Mutating a minibinder against an arabitol-specific enzyme IIB

The target is the arabitol-specific phosphotransferase system enzyme IIB component from Tetragenococcus: MKKTIVIACATGVATSTVIANRVEDLCKKNNIEYQLIQCKVPEVGSYEDRADLIITSGKSPRKFKAVTIKATSYITGINDEQTDKDIINALQDS

Our starting design is a 93-residue helical minibinder: SLMEALEHIRQLLRVVEAFFKEGLPNEEAIRELEEILERMRRAARGASRREKRILRKEMAKLFNRIDELQDEYGQDFSAGYELMQEFVIANLQ

Modelled complex:
């Protein structure tokens, strides 16, 4: 079943690109069909109802309706394997 | 040097804590972060991949601390957070 993944960043194109590249690779390796939507944090409301997972580059300003994972680990490369597991679990449980 | 860059990360933390605990205005905090990050960029020039990973580990701790402070004080520091994430992408990966 195709999963809708929303990547929400405050301002940085570089931040969202790093996260998106990692998420796409992860989905392909795990045979997860997906579509990615990249947007700014204030725009998340337009996609919340469709999202199977929301991924943010930092702490969210509010609680979103969909499961939300903060992917700061993809920026630093520290503890990023745990973030991989969290994402897979969220997508496979939805 | 690595030692100088590590000291600059501690200086970043002091600015973050001044923002939350002492009411340092957002614009002034951002200016101070920019000055420290510029010094940190120079101090980390030519850092090895291992040294860059050490610095990223310390930055990860700083980001976790910001999360804690945002929860504790009910305030958002997203501008400073993004500035430092962009620094990590540009200089420490």
């Amino acid at each position: 079943m195709k999963k809708t993944i929303v990547i929400a960043c405050a301002t940085g194109v570089a931040t969202s690109t790093v996260i998106a590249n990692r998420v796409e690779d992860l989905c392909k390796k795990n045979n997860i069909e997906y579509q990615l939507i990249q947007c700014k944090v204030p725009e998340v409301g337009s996609y919340e109802d469709r999202a199977d997972l929301i991924i943010t580059s930092g702490k969210s300003p509010r609680k979103f309706k969909a499961v939300t994972i903060k992917a700061t680990s993809y920026i630093t490369g520290i503890n990023d394997e745990q973030t991989d597991k969290d994402i897979i679990n969220a997508l496979q449980d939805s | 040097s690595l030692m100088e860059a590590l000291e600059h990360i501690r200086q970043l933390l002091r600015v973050v804590e001044a923002f939350f605990k002492e009411g340092l205005p957002n614009e002034e905090a951002i200016r101070e972060l920019e000055e420290i990050l510029e010094r940190m960029r120079r101090a980390a020039r030519g850092a090895s991949r291992r040294e860059k990973r050490i610095l990223r580990k310390e930055m990860a701790k700083l980001f976790n601390r910001i999360d804690e402070l945002q929860d504790e004080y009910g305030q958002d520091f997203s501008a400073g957070y993004e500035l430092m994430q962009e620094f990590v992408i540009a200089n420490l990966q």

Every structure and binding verdict here comes from computation, not measurement.

The binder's third helix lies against target Thr72, Thr76 and Ile78 and forms salt bridges with target Lys59 and Lys70. Its fourth helix meets target Ile75, the target loops around Ala10 and Ser57, and the target helix bearing Ala14, Thr15 and Val18.

Binder Gln70, in helix 3, grazes target Lys59, while Gln85, in helix 4, hydrogen-bonds to the target's Ser57 backbone and touches its Ile75. Do Q70D and Q85W improve predicted binding?

Result: No, it is far worse than at the start, with no reliable pose. Tryptophan may be too bulky here, though either mutation could be responsible.

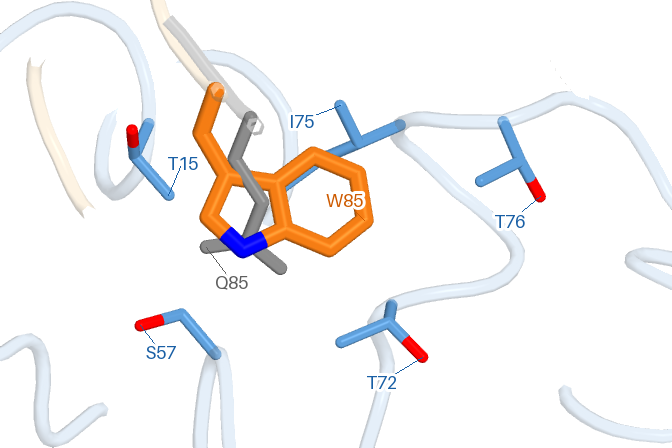
Q85W near target Ser57 and Ile75, with the old side chain gray, the new one orange and target residues blue. Throughout, dashed lines are the polar contacts of just the one model drawn; the description keeps to bonds found in a majority of the models.

Binder Arg56, in helix 3, hydrogen-bonds to the target's Thr76 backbone and touches its Ile78. Glu82, in helix 4, touches target Ala10 and hydrogen-bonds to target Thr11. Does a variant with R56E and E82N outperform the start?

Result: No, it is predicted to underperform badly and cannot be placed confidently. Reversing one charge and removing another may disrupt both hydrogen bonds.

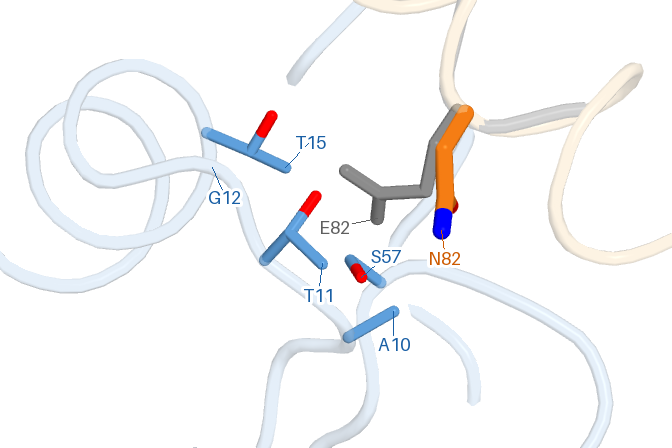
E82N, overlaid on the earlier pose, near target Ala10 and Thr11.

In helix 3, binder Lys57 rests against target Ile78, and Phe63 against target Thr72 and Thr76. Are K57R and F63Y likely to hurt?

Result: Yes, predicted binding weakens. The tyrosine keeps both threonine contacts, but the arginine only brushes target Ile78. Looser packing or a partly buried hydroxyl could be the cost.

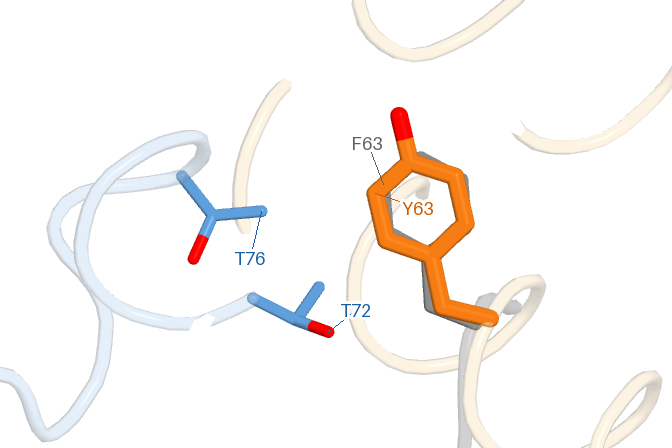
F63Y beside target Thr72 and Thr76.

Binder Ala60, in helix 3, sits against target Thr76 and Ile78. Tyr81, in helix 4, touches target Gly58 and hydrogen-bonds to target Thr72. What is the verdict on A60K with Y81R?

Result: Unfavorable, with far weaker predicted binding and no dependable pose. Lysine may not fit alanine's space, and the target's lysines may repel the added positive charge.

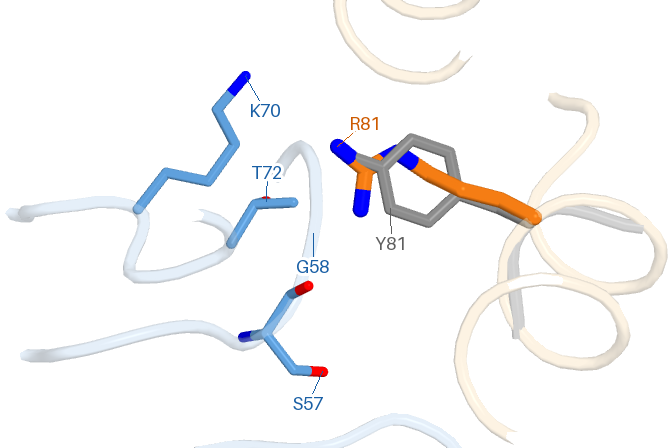
Y81R, overlaid on the earlier pose, near target Gly58, Lys70 and Thr72.

Binder Arg53, in helix 3, leans on target Ile78, while Gln70 scarcely reaches target Lys59. How do R53T and Q70R affect binding?

Result: Computed binding strength falls sharply. Binder Arg70 gains packing and a backbone hydrogen bond with target Lys59, but binder Thr53 has no steady contact. Lost packing, or repulsion between arginine and lysine, may outweigh the new bond.

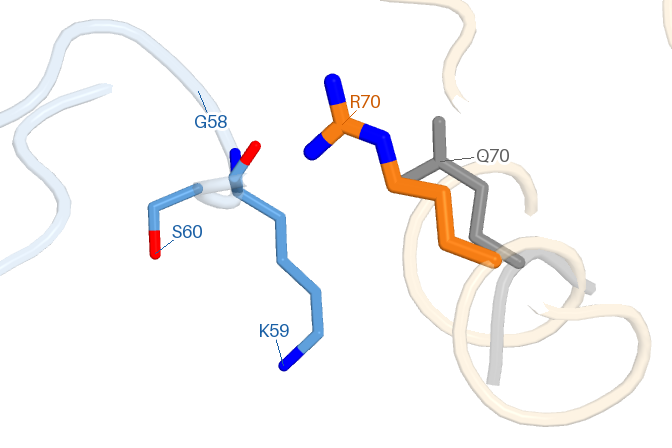
Q70R beside target Gly58, Lys59 and Ser60.

Binder Ala18, in helix 1, has no steady target contact, and Gln70 still just grazes target Lys59. Do A18R and Q70M improve predicted binding?

Result: Yes, it goes up, and this becomes the best design so far. Binder Arg18 stays off the target, while Met70 settles against target Lys59. Methionine plausibly suits the lysine's hydrocarbon stem, although its effect is not isolated.

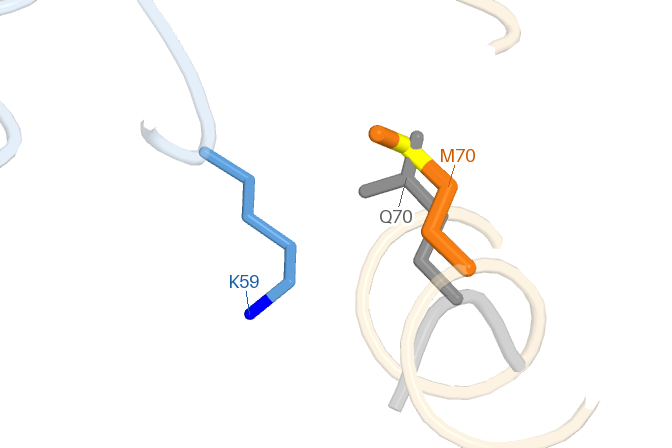
Q70M beside target Lys59.

Now take that Met70, on target Lys59, and binder Gln85, on target Ser57 and Ile75. Does adding M70E and Q85L beat the best design so far?

Result: No, predicted performance is on par, so neither is kept. Binder Glu70 still touches target Lys59, and Leu85 packs against target Ser57 and Ile75 without the hydrogen bond. Both may be tolerated, or their effects may cancel.

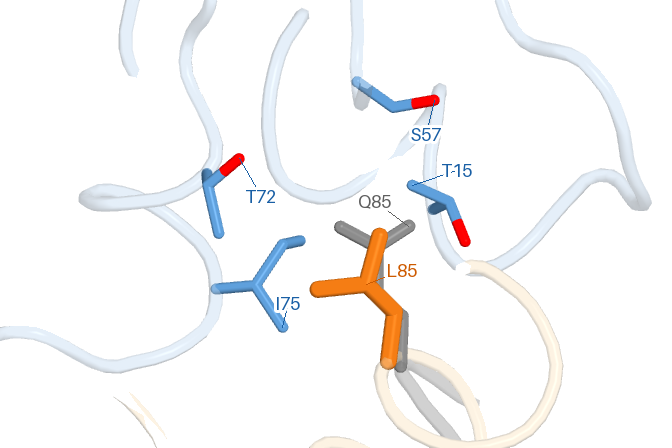
Q85L near target Ser57 and Ile75.

Binder Glu82 now hydrogen-bonds to the target's Ser57 and its Ala10 and Gly12 backbone, while Gln85 holds the target's Ser57 backbone. Are E82T and Q85P likely to hurt?

Result: Yes, the modelled interaction suffers. Binder Thr82 touches only target Thr11, and Pro85 only target Ile75, although binder Glu86 gains contacts with target Gly12 and Ala14. The lost hydrogen bonds probably matter, and proline may distort helix 4.

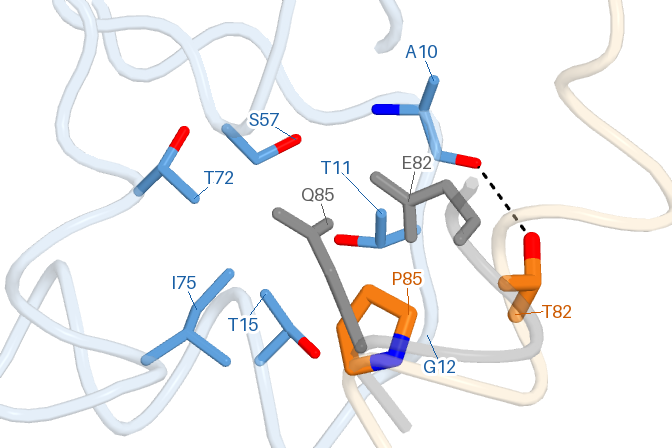
E82T and Q85P near target Thr11, Ser57 and Ile75.

Binder Asp71, in helix 3, forms a salt bridge with target Lys59. Ile89, in helix 4, covers target Ala14, Thr15, Val18 and Ile75. What is the verdict on D71L with I89A?

Result: Indifferent, with no real predicted change, and neither is kept. The salt bridge and the contact with target Val18 disappear. Binder Glu86 gains a hydrogen bond to the target's Val13 backbone, which may compensate.

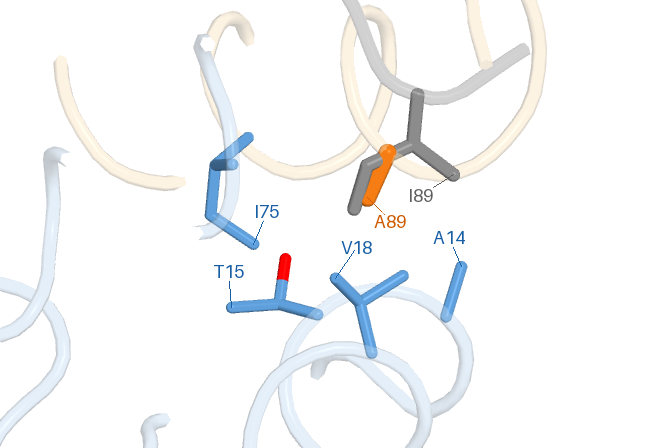
I89A beside target Ala14, Thr15, Val18 and Ile75.

In the best design so far, binder Arg53 has no steady contact, and Gln85 still meets target Ser57 and Ile75. What impact do R53Y and Q85E have?

Result: Predicted binding strength increases, and both carry forward. Binder Tyr53 lies against target Ile78, and Glu85 against target Thr15, Ser57 and Ile75. An aromatic ring may cover the nonpolar isoleucine better, though either mutation could supply the gain.

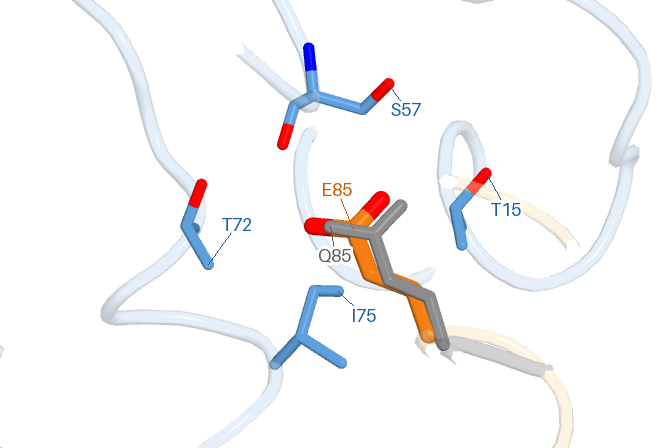
Q85E near target Thr15, Ser57 and Ile75.

Binder Arg56 still hydrogen-bonds to the target's Thr76 backbone, and Asp76, in a binder loop, touches target Pro61. Does a variant with R56E and D76Y outperform the best design so far?

Result: No, it is predicted to fall far short, with no trustworthy pose. Both variants containing R56E fare this way, suggesting that arginine's bond matters, since glutamate cannot donate it. Neither tests R56E alone.

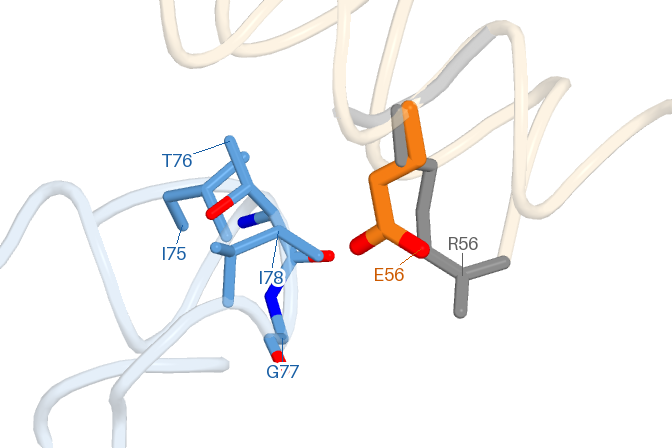
R56E, overlaid on the earlier pose, near target Thr76 and Ile78.

Binder Ala79, in helix 4, lacks a steady contact, while Glu85 touches target Thr15, Ser57 and Ile75. Would A79L and E85D be expected to hurt?

Result: Yes, computed binding drops. Binder Leu79 merely skims target Thr11, Asp85 loses target Ser57, and Glu82 switches a hydrogen bond from target Thr11 to Thr15. Aspartate may be too short to span this patch.

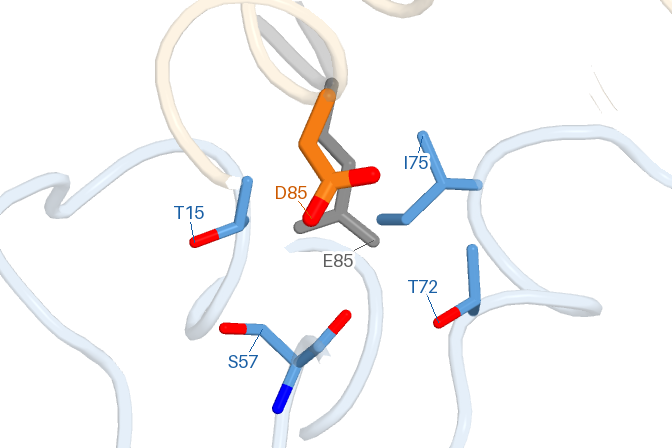
E85D near target Thr15, Ser57 and Ile75.

Neither binder Gln11, in helix 1, nor binder Ala79 touches the target consistently. What is the verdict on Q11E with A79E?

Result: Indifferent, as predicted binding stays about the same, and neither is kept. The glutamates find no steady partner, which probably explains why their charge does little.

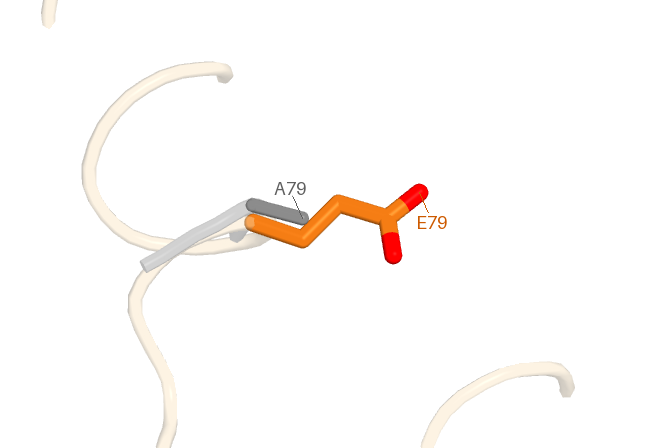
A79E, with no target residue close enough to draw.

Binder Asn64, in helix 3, has no lasting contact, and Glu85 spans target Thr15, Ser57 and Ile75. How do N64D and E85L affect binding?

Result: Modelled binding strength increases, and both join the best design so far. Binder Asp64 makes no steady contact, Leu85 keeps target Ser57 and Ile75, and Glu82 gains a hydrogen bond to target Thr15. Leucine may be easier to bury than glutamate, but it gave no net gain over glutamine when paired with M70E, and N64D may contribute.

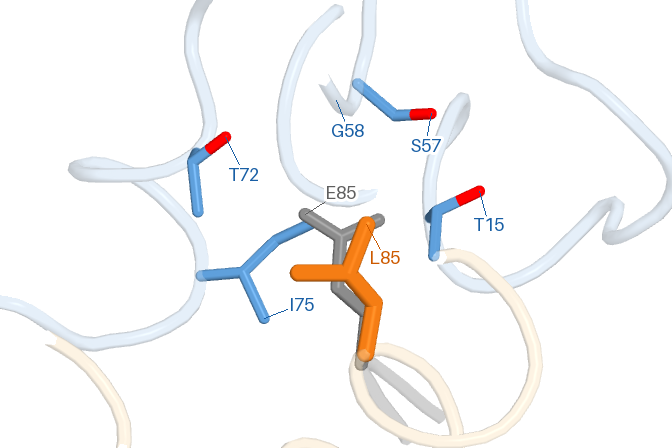
E85L near target Thr15, Ser57 and Ile75.

Binder Glu82 now hydrogen-bonds to the target's Thr15, Ser57 and Gly12 backbone. Glu86, a helical turn along, brushes target Thr11, Gly12 and Thr15. Do E82Q and E86H improve predicted binding?

Result: No, it gets worse. Of those bonds, binder Gln82 keeps only the one to target Ser57, and binder His86 has no steady contact. This cluster of hydrogen-bond donors seems to prefer a carboxylate.

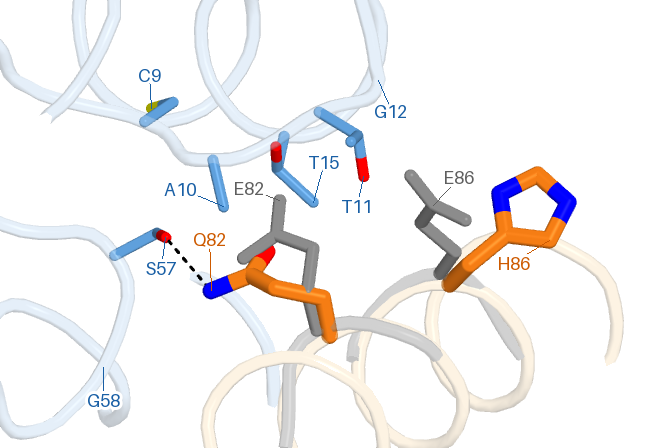
E82Q and E86H near target Ala10, Gly12, Thr15 and Ser57.

Take the same binder glutamates, one bonded to the target around Gly12 and the other at its edge. Does a variant with E82R and E86K outperform the best design so far?

Result: No, it is predicted to underperform by a wide margin. Binder Arg82 touches only target Ala10, Lys86 touches target Thr11, and Ile89 loses target Ala14 and Val18. Positive side chains cannot accept the glutamate's hydrogen bonds and may unsettle helix 4.

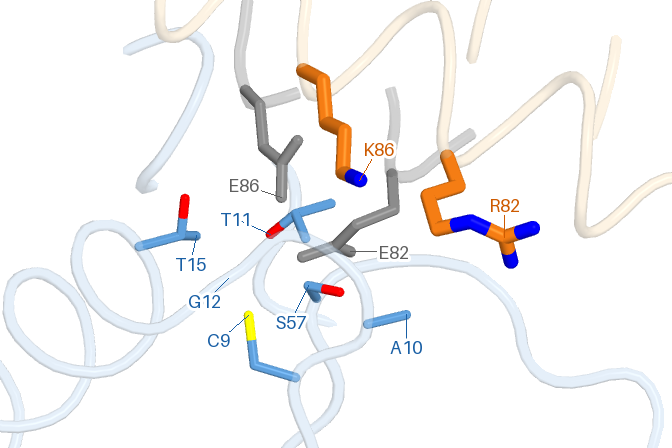
E82R and E86K near target Ala10, Thr11 and Gly12.

The best design overall carries A18R, R53Y, N64D, Q70M and Q85L. It has a confidently modelled interface and is predicted to bind far better than the start.

Its sequence is: SLMEALEHIRQLLRVVERFFKEGLPNEEAIRELEEILERMRRAARGASRREKYILRKEMAKLFDRIDELMDEYGQDFSAGYELMLEFVIANLQ

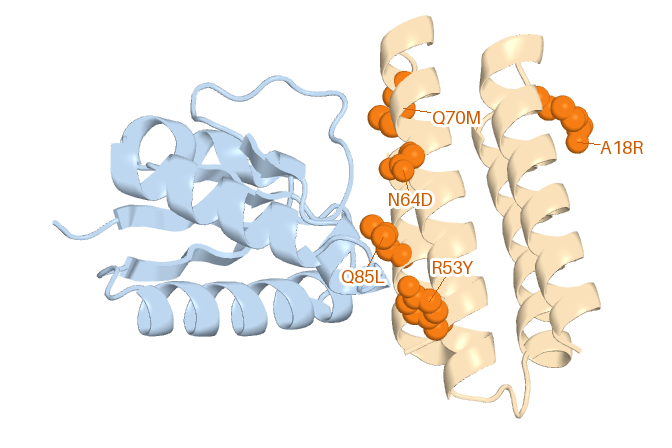
The final complex, with the target pale blue, the binder pale orange and side chains that differ from the start as orange spheres.

So what does this target want? Paired mutations make single assignments tentative, but on binder helix 3 the predictions favor Tyr53 and Lys57 against target Ile78, Arg56 donating a hydrogen bond to the target's Thr76 backbone, and small Ala60 and aromatic Phe63 over that threonine. Binder Met70 suits target Lys59 and Pro61, while the unvaried binder Asp67 pairs with target Lys70.

On binder helix 4 they favor Tyr81 against target Gly58, Glu82 accepting hydrogen bonds from target Gly12, Thr15 and Ser57, and leucine at 85 joining Val88 and Ile89 around target Ile75. Binder positions 71 and 89 appear more forgiving. The predictions argue against reversing the charge at binder position 56, losing the carboxylate at 82, placing positive side chains at 60, 70 or 81, and putting tryptophan, proline or aspartate at 85.